# Minibinder variants against a Eubacteriales DNA-binding protein

The target was a DNA-binding protein from Eubacteriales, possibly a single domain of it.

Target sequence: MQNIDSIPISTDKRCYTVAELQKMLGISRGSVYQLLKTGQFHWFKIGTAIRISKFSFDEWLNGQSC

Starting binder: SELEREIEELTERLAVTAIEIMDVAYKKGIPVERIMELIMEMLNEAVTRAKERGMSSPRVKRELIATFKRGLRILERILEEVKQ

Predicted starting complex, target first:
């Protein structure tokens, strides 16, 4: 499996990007946007930039296994 | 460009600060969702206005930067308050 070097990796440990969610969940960009619209974890959009709370998302993800 | 890079940097700082506010407030049980929604709406309205006026204009970019800097000061103040 070749590493995806062209996908930006956020240097801020408190946030994920859309690309990071795509990788972690194994889903398309469009599917990530649909997930974000459900409002189940904290995220912000400022202009074109989307940042997802790592704490909130990780908590949500852990809750999915229950 | 230099102005575009500054906008990107301020955008990152705004988002990171907003996320820290939400994380701290959640852990302490402080309700901040409404004020954060209002601030984000203000910032995104400023982006919309800048796009309507022409983001290729250096003057429009400088005005957006000024708005983003003001927004950052507001968020930093809120972060101080929730951390107390």
């Amino acid at each position: 499996m070749q590493n995806i070097d062209s996908i930006p990796i956020s240097t801020d440990k408190r946030c994920y990007t859309v690309a990071e969610l795509q990788k972690m969940l194994g889903i398309s960009r469009g599917s990530v946007y649909q997930l974000l619209k459900t409002g189940q974890f904290h995220w912000f959009k400022i202009g074109t930039a989307i940042r997802i709370s790592k704490f909130s998302f990780d908590e949500w993800l852990n809750g999915q296994s229950c | 460009s230099e102005l575009e890079r500054e906008i990107e940097e301020l955008t990152e700082r705004l988002a990171v600060t907003a996320i820290e506010i939400m994380d701290v407030a959640y852990k302490k049980g402080i309700p901040v969702e409404r004020i954060m929604e209002l601030i984000m709406e203000m910032l995104n309205e400023a982006v919309t206005r800048a796009k309507e006026r022409g983001m290729s204009s250096p003057r429009v970019k400088r005005e957006l930067i000024a708005t983003f800097k003001r927004g950052l000061r507001i968020l930093e103040r809120i972060l101080e308050e929730v951390k107390q």

All structures and binding outcomes here were computed rather than measured.

1. With A15M and K51E adopted, the target was predicted to be held far more tightly than by the starting binder. In the binder's first helix, Ala15 had touched only target Arg51, whereas Met15 also reached Phe44, Lys45, Ile46, Ala49 and Ile50. In the second helix, Lys51 had grazed target Thr48, and Glu51 made no lasting contact. The long, flexible methionine probably filled space against the target's strands, although neither swap was tested alone. Both were carried forward in the running best.

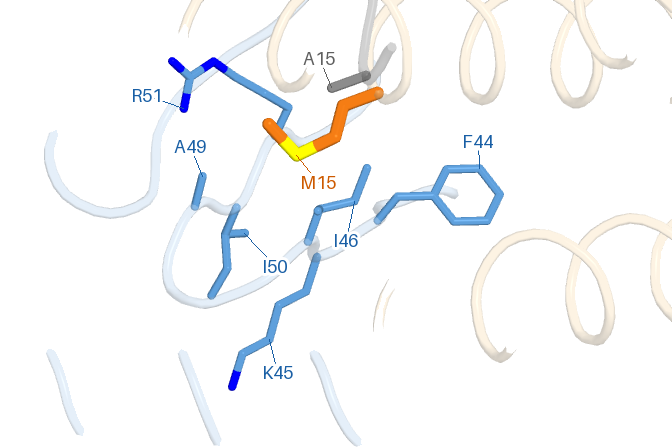
A15M beside target Phe44, Lys45, Ile46, Ala49, Ile50 and Arg51, with the old side chain gray, the new one orange and target residues blue. Throughout, dashed lines are the polar contacts of just the one model drawn; the description keeps to bonds found in a majority of the models.

2. The modelled interaction between the target and the E20R/D23Q variant suffered badly. In the first helix, Asp23 had hydrogen-bonded to target His42 and Ser53 while resting against Phe55; Gln23 kept only the Phe55 contact. Binder Glu20 had brushed target Arg14, and Arg20 found no steady partner. Binder Val16, Ile19 and Tyr26 also lost some packing. The missing hydrogen bonds and a positive charge near a target arginine may both have contributed. Neither swap was kept.

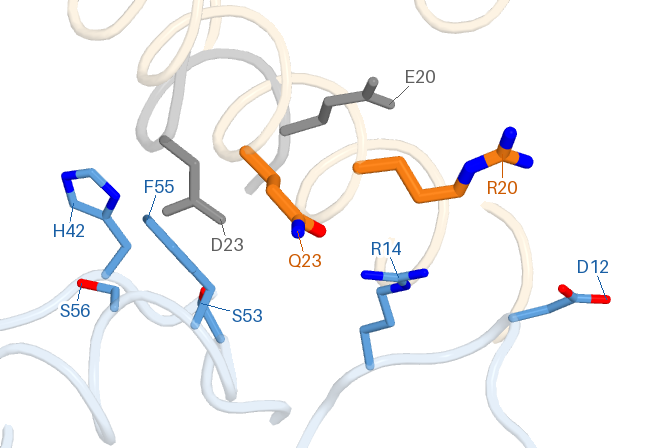
E20R and D23Q with target Asp12, Arg14, His42, Ser53, Phe55 and Ser56.

3. The next swaps were L14K and M22D. Predicted affinity for the target worsened sharply. In the first helix, Leu14 had lain against target Ile46, and Met22 against His42 and Phe44. Lys14 hardly reached Ile46, Asp22 held no stable contact, and the binder shifted on the target, with further losses at its residues 15, 16 and 19. Charged groups were presumably poor substitutes for nonpolar ones on this largely hydrophobic surface. The running best stood.

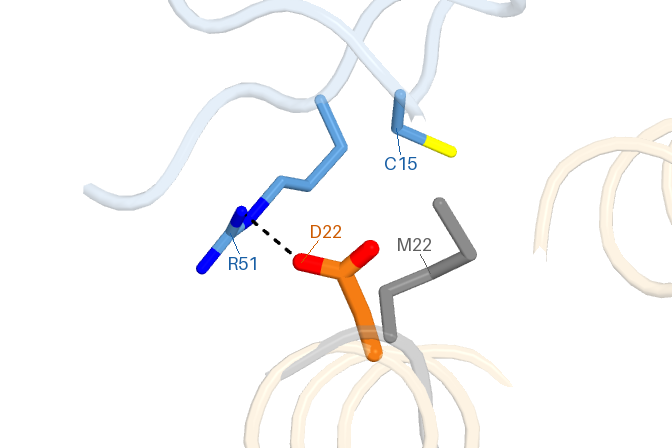
M22D with target Cys15 and Arg51, the earlier binder superimposed on the new pose.

4. When A18M and N44Y were introduced, the predicted complex was weaker. Met18, in the first helix, kept alanine's contact with target Phe44 and added Ile46. In the second helix, however, Asn44 had hydrogen-bonded to the backbone of target Lys45 and Gly47, and Tyr44 made no lasting contact. Binder Met40 also lost Ile46. A small amide suits exposed backbone, and its removal may have outweighed the added packing. Both swaps were dropped.

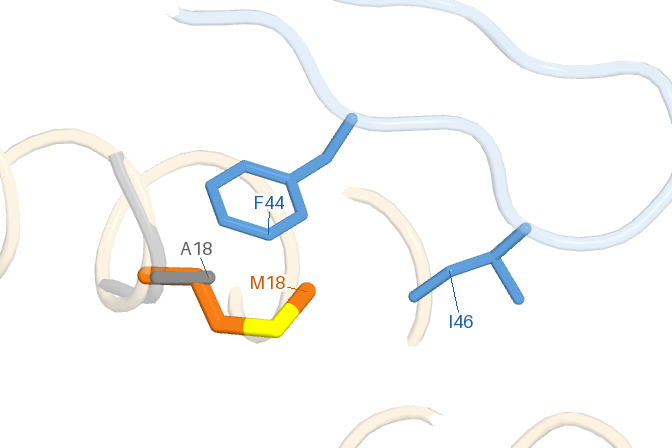
A18M with target Phe44 and Ile46.

5. With L14R adopted alone, the target was expected to be held far more weakly. Binder Arg14 only skimmed target Ile46, against which leucine had packed. Binder Leu43 and Asn44 picked up contact with Ile46, but Thr11 lost it, and Met15 and Val16 lost target Lys45 and Asp12, respectively. Together with variant 3, this suggested that a long, charged side chain could not replace leucine's nonpolar fit. Leu14 stayed.

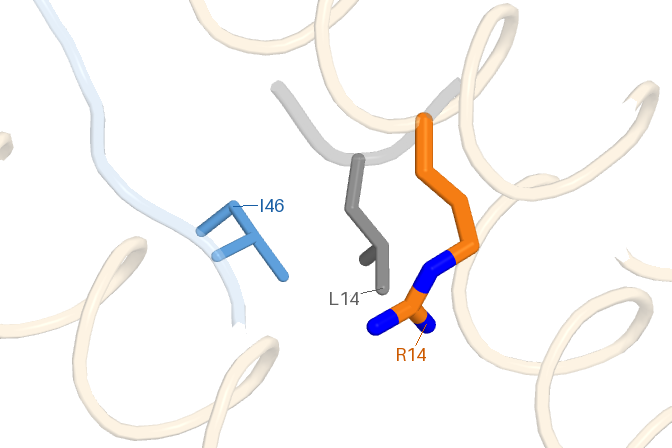
L14R with target Ile46.

6. The computed interaction between the target and the L14W/N44K variant suffered greatly. The binder could not be placed reliably, so the new contacts were unknown. The swaps removed both the leucine that met target Ile46 and the asparagine that bonded to the backbone of Lys45 and Gly47. Tryptophan may have been too bulky, or lysine a poor match for that backbone, but no dependable structure supported either idea. The running best was unchanged.

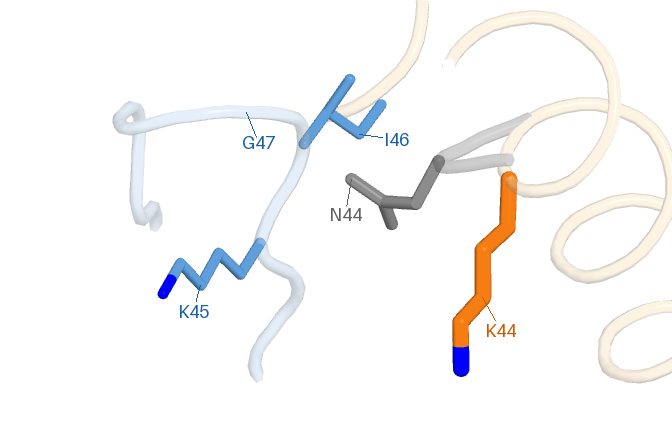
N44K with target Lys45, Ile46 and Gly47.

7. M22F came next. Predicted affinity for the target worsened. Phe22 lay against target His42 and Phe44, just as methionine had, but other first-helix contacts disappeared: Met15 with target Lys45, Ile19 with Ile52, and Tyr26 with His42. A rigid ring may have unsettled neighbouring packing that the flexible methionine allowed, so being hydrophobic did not seem sufficient here. Met22 was retained.

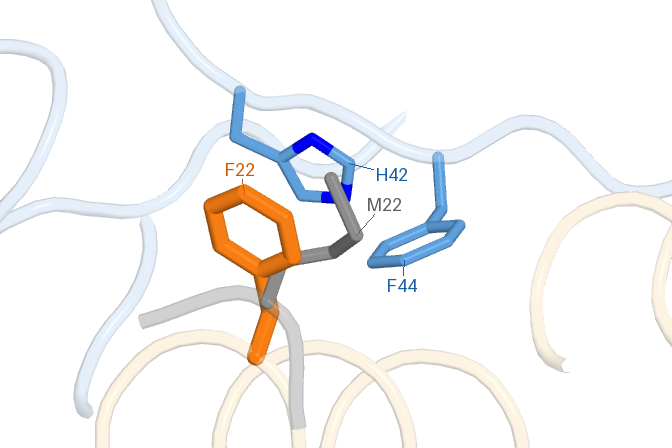
M22F with target His42 and Phe44.

8. When M40L and F68W were introduced, the modelled complex was weaker. Leu40, in the second helix, still met target Phe44 and Ile46, and Trp68, in the third, still met Ile46. Elsewhere, binder Met15 lost target Lys45 and binder Val16 lost Asp12. Since the swapped positions kept their partners, the contacts offered little explanation, and neither swap could be singled out. Both were left behind.

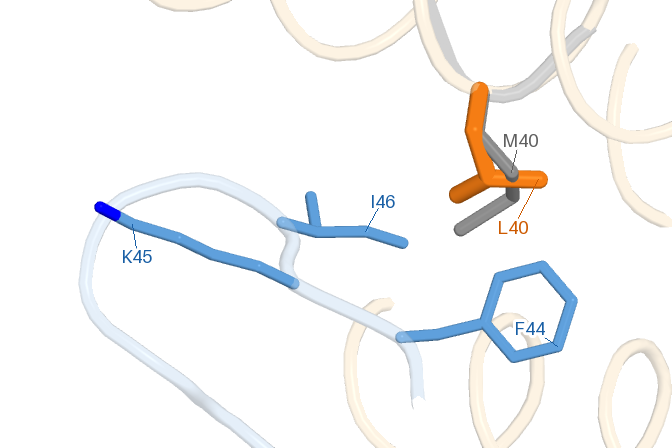
M40L with target Phe44, Lys45 and Ile46, the earlier binder superimposed on the new pose.

9. With E20L and M36L adopted, the target was predicted to be held about equally tightly. Binder Leu20 rested against target Arg14, which glutamate had only brushed, and Leu36 in the second helix preserved methionine's contact with target Phe44. Packing along the arginine's hydrocarbon stem may have offset any lost charge attraction. Both positions appeared to tolerate leucine, but the running best stayed as it was.

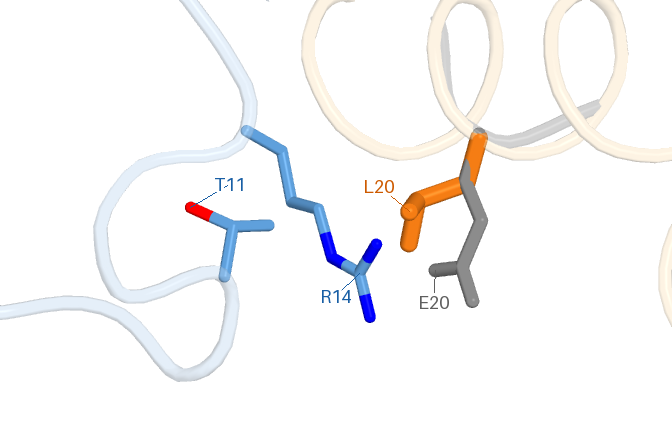
E20L with target Thr11 and Arg14, the earlier binder superimposed on the new pose.

10. The predicted interaction between the target and the I19L variant benefited. In the middle of the first helix's binding face, Ile19 had touched target Cys15, Phe44, Arg51, Ile52 and Ser53. Leu19 gave up Cys15, kept the others and added His42 and Trp43, while binder Val16 lost target Asp12. Leucine has the same size as isoleucine but branches farther from the backbone, which probably seated it better against the strands. I19L joined the running best.

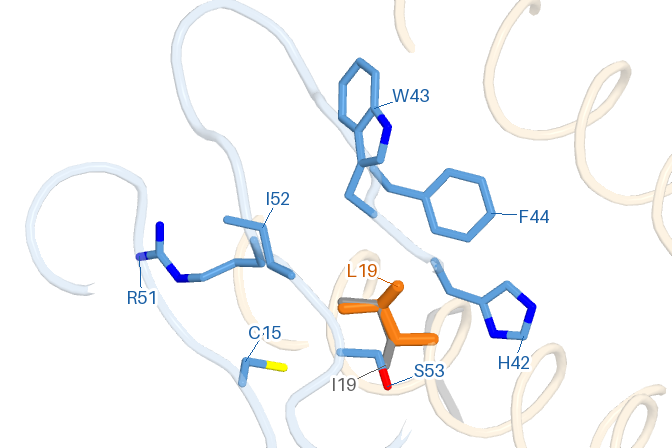
I19L with target Cys15, His42, Trp43, Phe44, Arg51, Ile52 and Ser53.

11. V16W and N44E were tried together. Computed affinity for the target worsened greatly. In the first helix, Val16 had grazed target Arg14 and Cys15, and Trp16 lay against Lys13 and Cys15. Binder Glu44 kept the hydrogen bond to the backbone of target Gly47 but exchanged the one to Lys45 for a salt bridge; binder Met15 also lost Lys45. Unlike asparagine, a charged glutamate cannot donate a hydrogen bond, which may have mattered, as may tryptophan's bulk. Neither swap was kept.

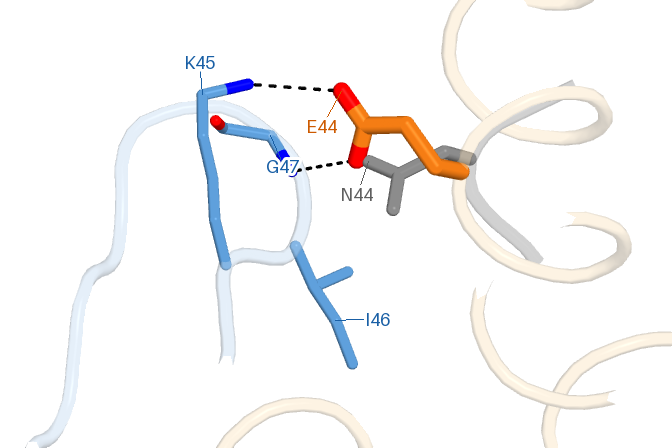
N44E with target Lys45, Ile46 and Gly47.

12. When Y26K and N44Q were introduced, the predicted complex was far weaker. Late in the first helix, Tyr26 had packed against target His42, Phe55 and Glu59 and hydrogen-bonded to Glu59. Lys26 kept His42 and formed a salt bridge with Glu59 but lost Phe55. Binder Gln44, a carbon longer than asparagine, bonded to the target backbone at Gly47 but no longer at Lys45. The new charge pair apparently could not make up for these combined losses. The running best stood.

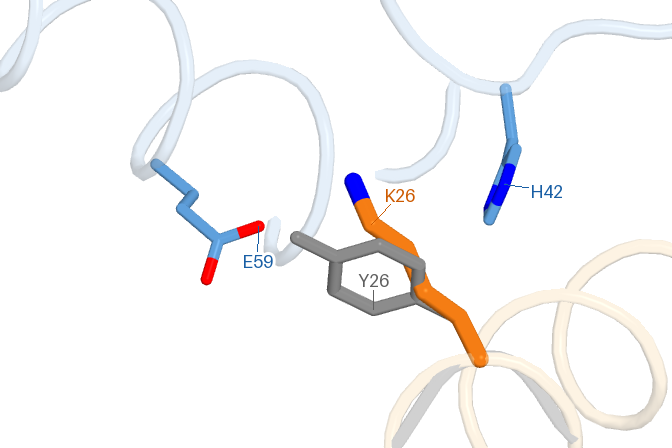
Y26K with target His42 and Glu59, the earlier binder superimposed on the new pose.

13. With K27M adopted, the target was expected to be held about as tightly as before. Lysine and methionine at this first-helix position both leaned on target Phe55, although binder Tyr26 lost its own contact with that ring in the variant. Lysine probably contributed through its hydrocarbon chain more than its charge, a role that methionine could also fill. The swap was not carried forward.

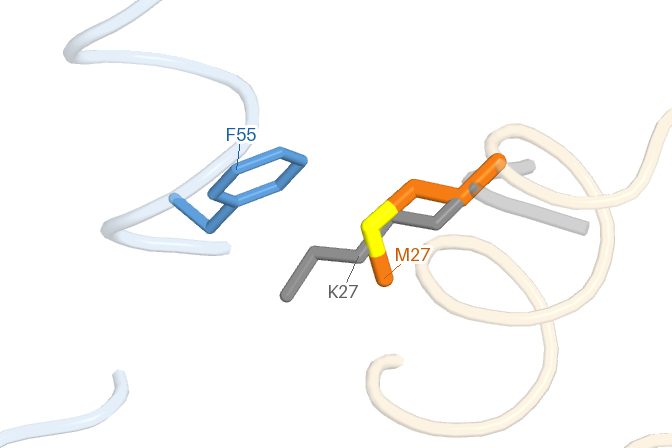
K27M with target Phe55.

14. The modelled interaction between the target and the L19V/V82I variant suffered heavily. Binder Val19 touched target Cys15, Phe44 and Ser53 but lacked leucine's contacts with His42, Trp43, Arg51 and Ile52. Binder Asp23 lost its hydrogen bond to His42, though Phe68 gained contact with target Ile46. Position 82, in the third helix, had no steady target contact with either side chain, so valine's shorter reach at 19 was the likelier, though unproven, cause. Both swaps were dropped.

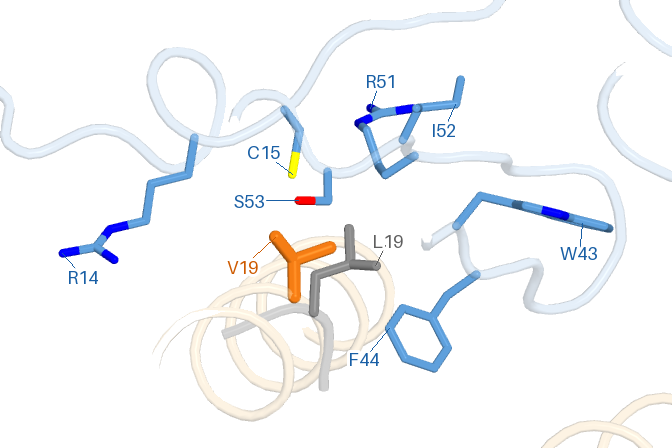
L19V with target Arg14, Cys15, Trp43, Phe44, Arg51, Ile52 and Ser53.

15. The next swap was A18V. Predicted affinity for the target worsened sharply. Val18 met target Phe44 as alanine had, but its neighbour Leu19 lost target His42 and Trp43 and picked up Cys15, and binder Met15 lost Lys45. New packing of binder Glu20 against target Arg14, and of Phe68 against Ile46, did not compensate. Extra bulk so near the helix backbone may have kept the binder from settling closely over Phe44. Ala18 stayed.

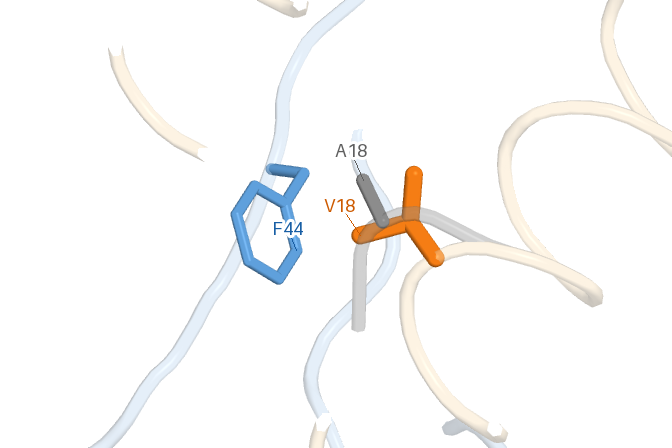
A18V with target Phe44.

16. When M40Q and L43H were introduced, the computed complex was tighter. In the second helix, Met40 had lain against target Phe44 and Ile46; Gln40 kept Phe44 and hydrogen-bonded to the backbone of Lys45. Binder His43, like leucine, only grazed Ile46. Binder Phe68 gained contact with Ile46, while Met15 lost Lys45 and Met36 lost Phe44. An amide pairing with the strand's backbone plausibly explained the gain, although a contribution from His43 could not be excluded. Both swaps entered the running best.

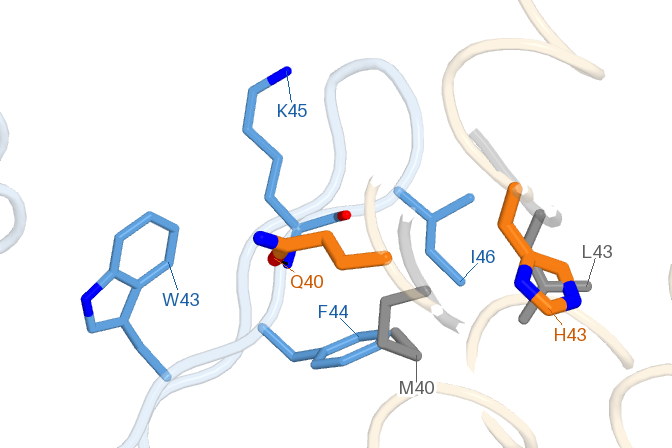
M40Q and L43H with target Trp43, Phe44, Lys45 and Ile46.

17. With E12D adopted, the target was predicted to be held about equally tightly. In the first helix, Glu12 had formed a salt bridge with target Arg51, and the shorter Asp12 formed it too. The long arginine side chain could presumably reach either acid. The running best kept Glu12.

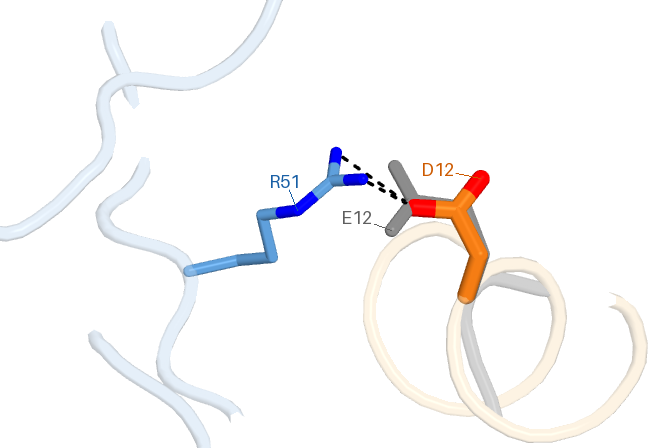
E12D with target Arg51.

The best design overall was variant 16, which carried A15M, I19L, M40Q, L43H and K51E. Its interface was modelled with confidence, and it was predicted to bind far better than the starting binder.

Final binder: SELEREIEELTERLMVTALEIMDVAYKKGIPVERIMELIQEMHNEAVTRAEERGMSSPRVKRELIATFKRGLRILERILEEVKQ

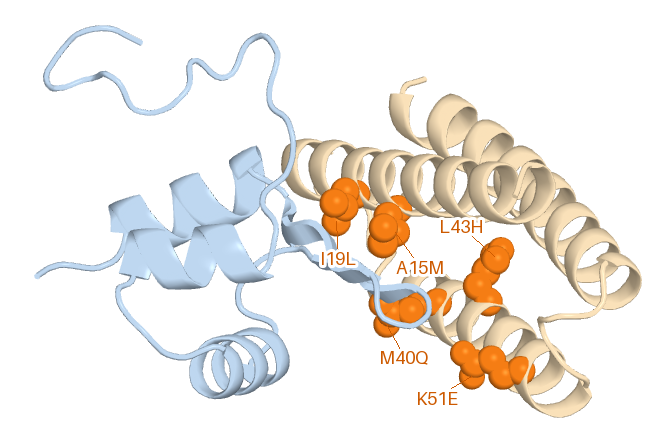
The final complex, with the target pale blue, the binder pale orange and side chains that differ from the start as orange spheres.

The predictions favored a binder whose first helix covered the target's strands around Phe44, Ile46 and Arg51 with closely fitted nonpolar side chains: leucine at 14, a long methionine at 15, a small alanine at 18, leucine at 19 and a flexible methionine at 22. Polar contacts bordered this patch, with either acid at binder position 12 pairing with target Arg51, Asp23 bonding to His42 and Ser53, and Tyr26 bonding to Glu59 while lying against Phe55. From the second helix, the favored design offered the amides of Gln40 and Asn44 to the target backbone around Lys45 and Gly47. Binder positions 20, 27 and 36 tolerated the nonpolar replacements tried.

The clearest things to avoid, judging by predictions for single swaps, were arginine at binder position 14, valine at 18 and phenylalanine at 22. Paired swaps also argued against shortening Leu19, putting a charge at 22, or replacing Asp23, Tyr26 or Asn44. Every variant lacking Asn44 was predicted to bind more weakly, although each carried another swap, and variants that gained a salt bridge while losing packing and backbone hydrogen bonds were strongly disfavored.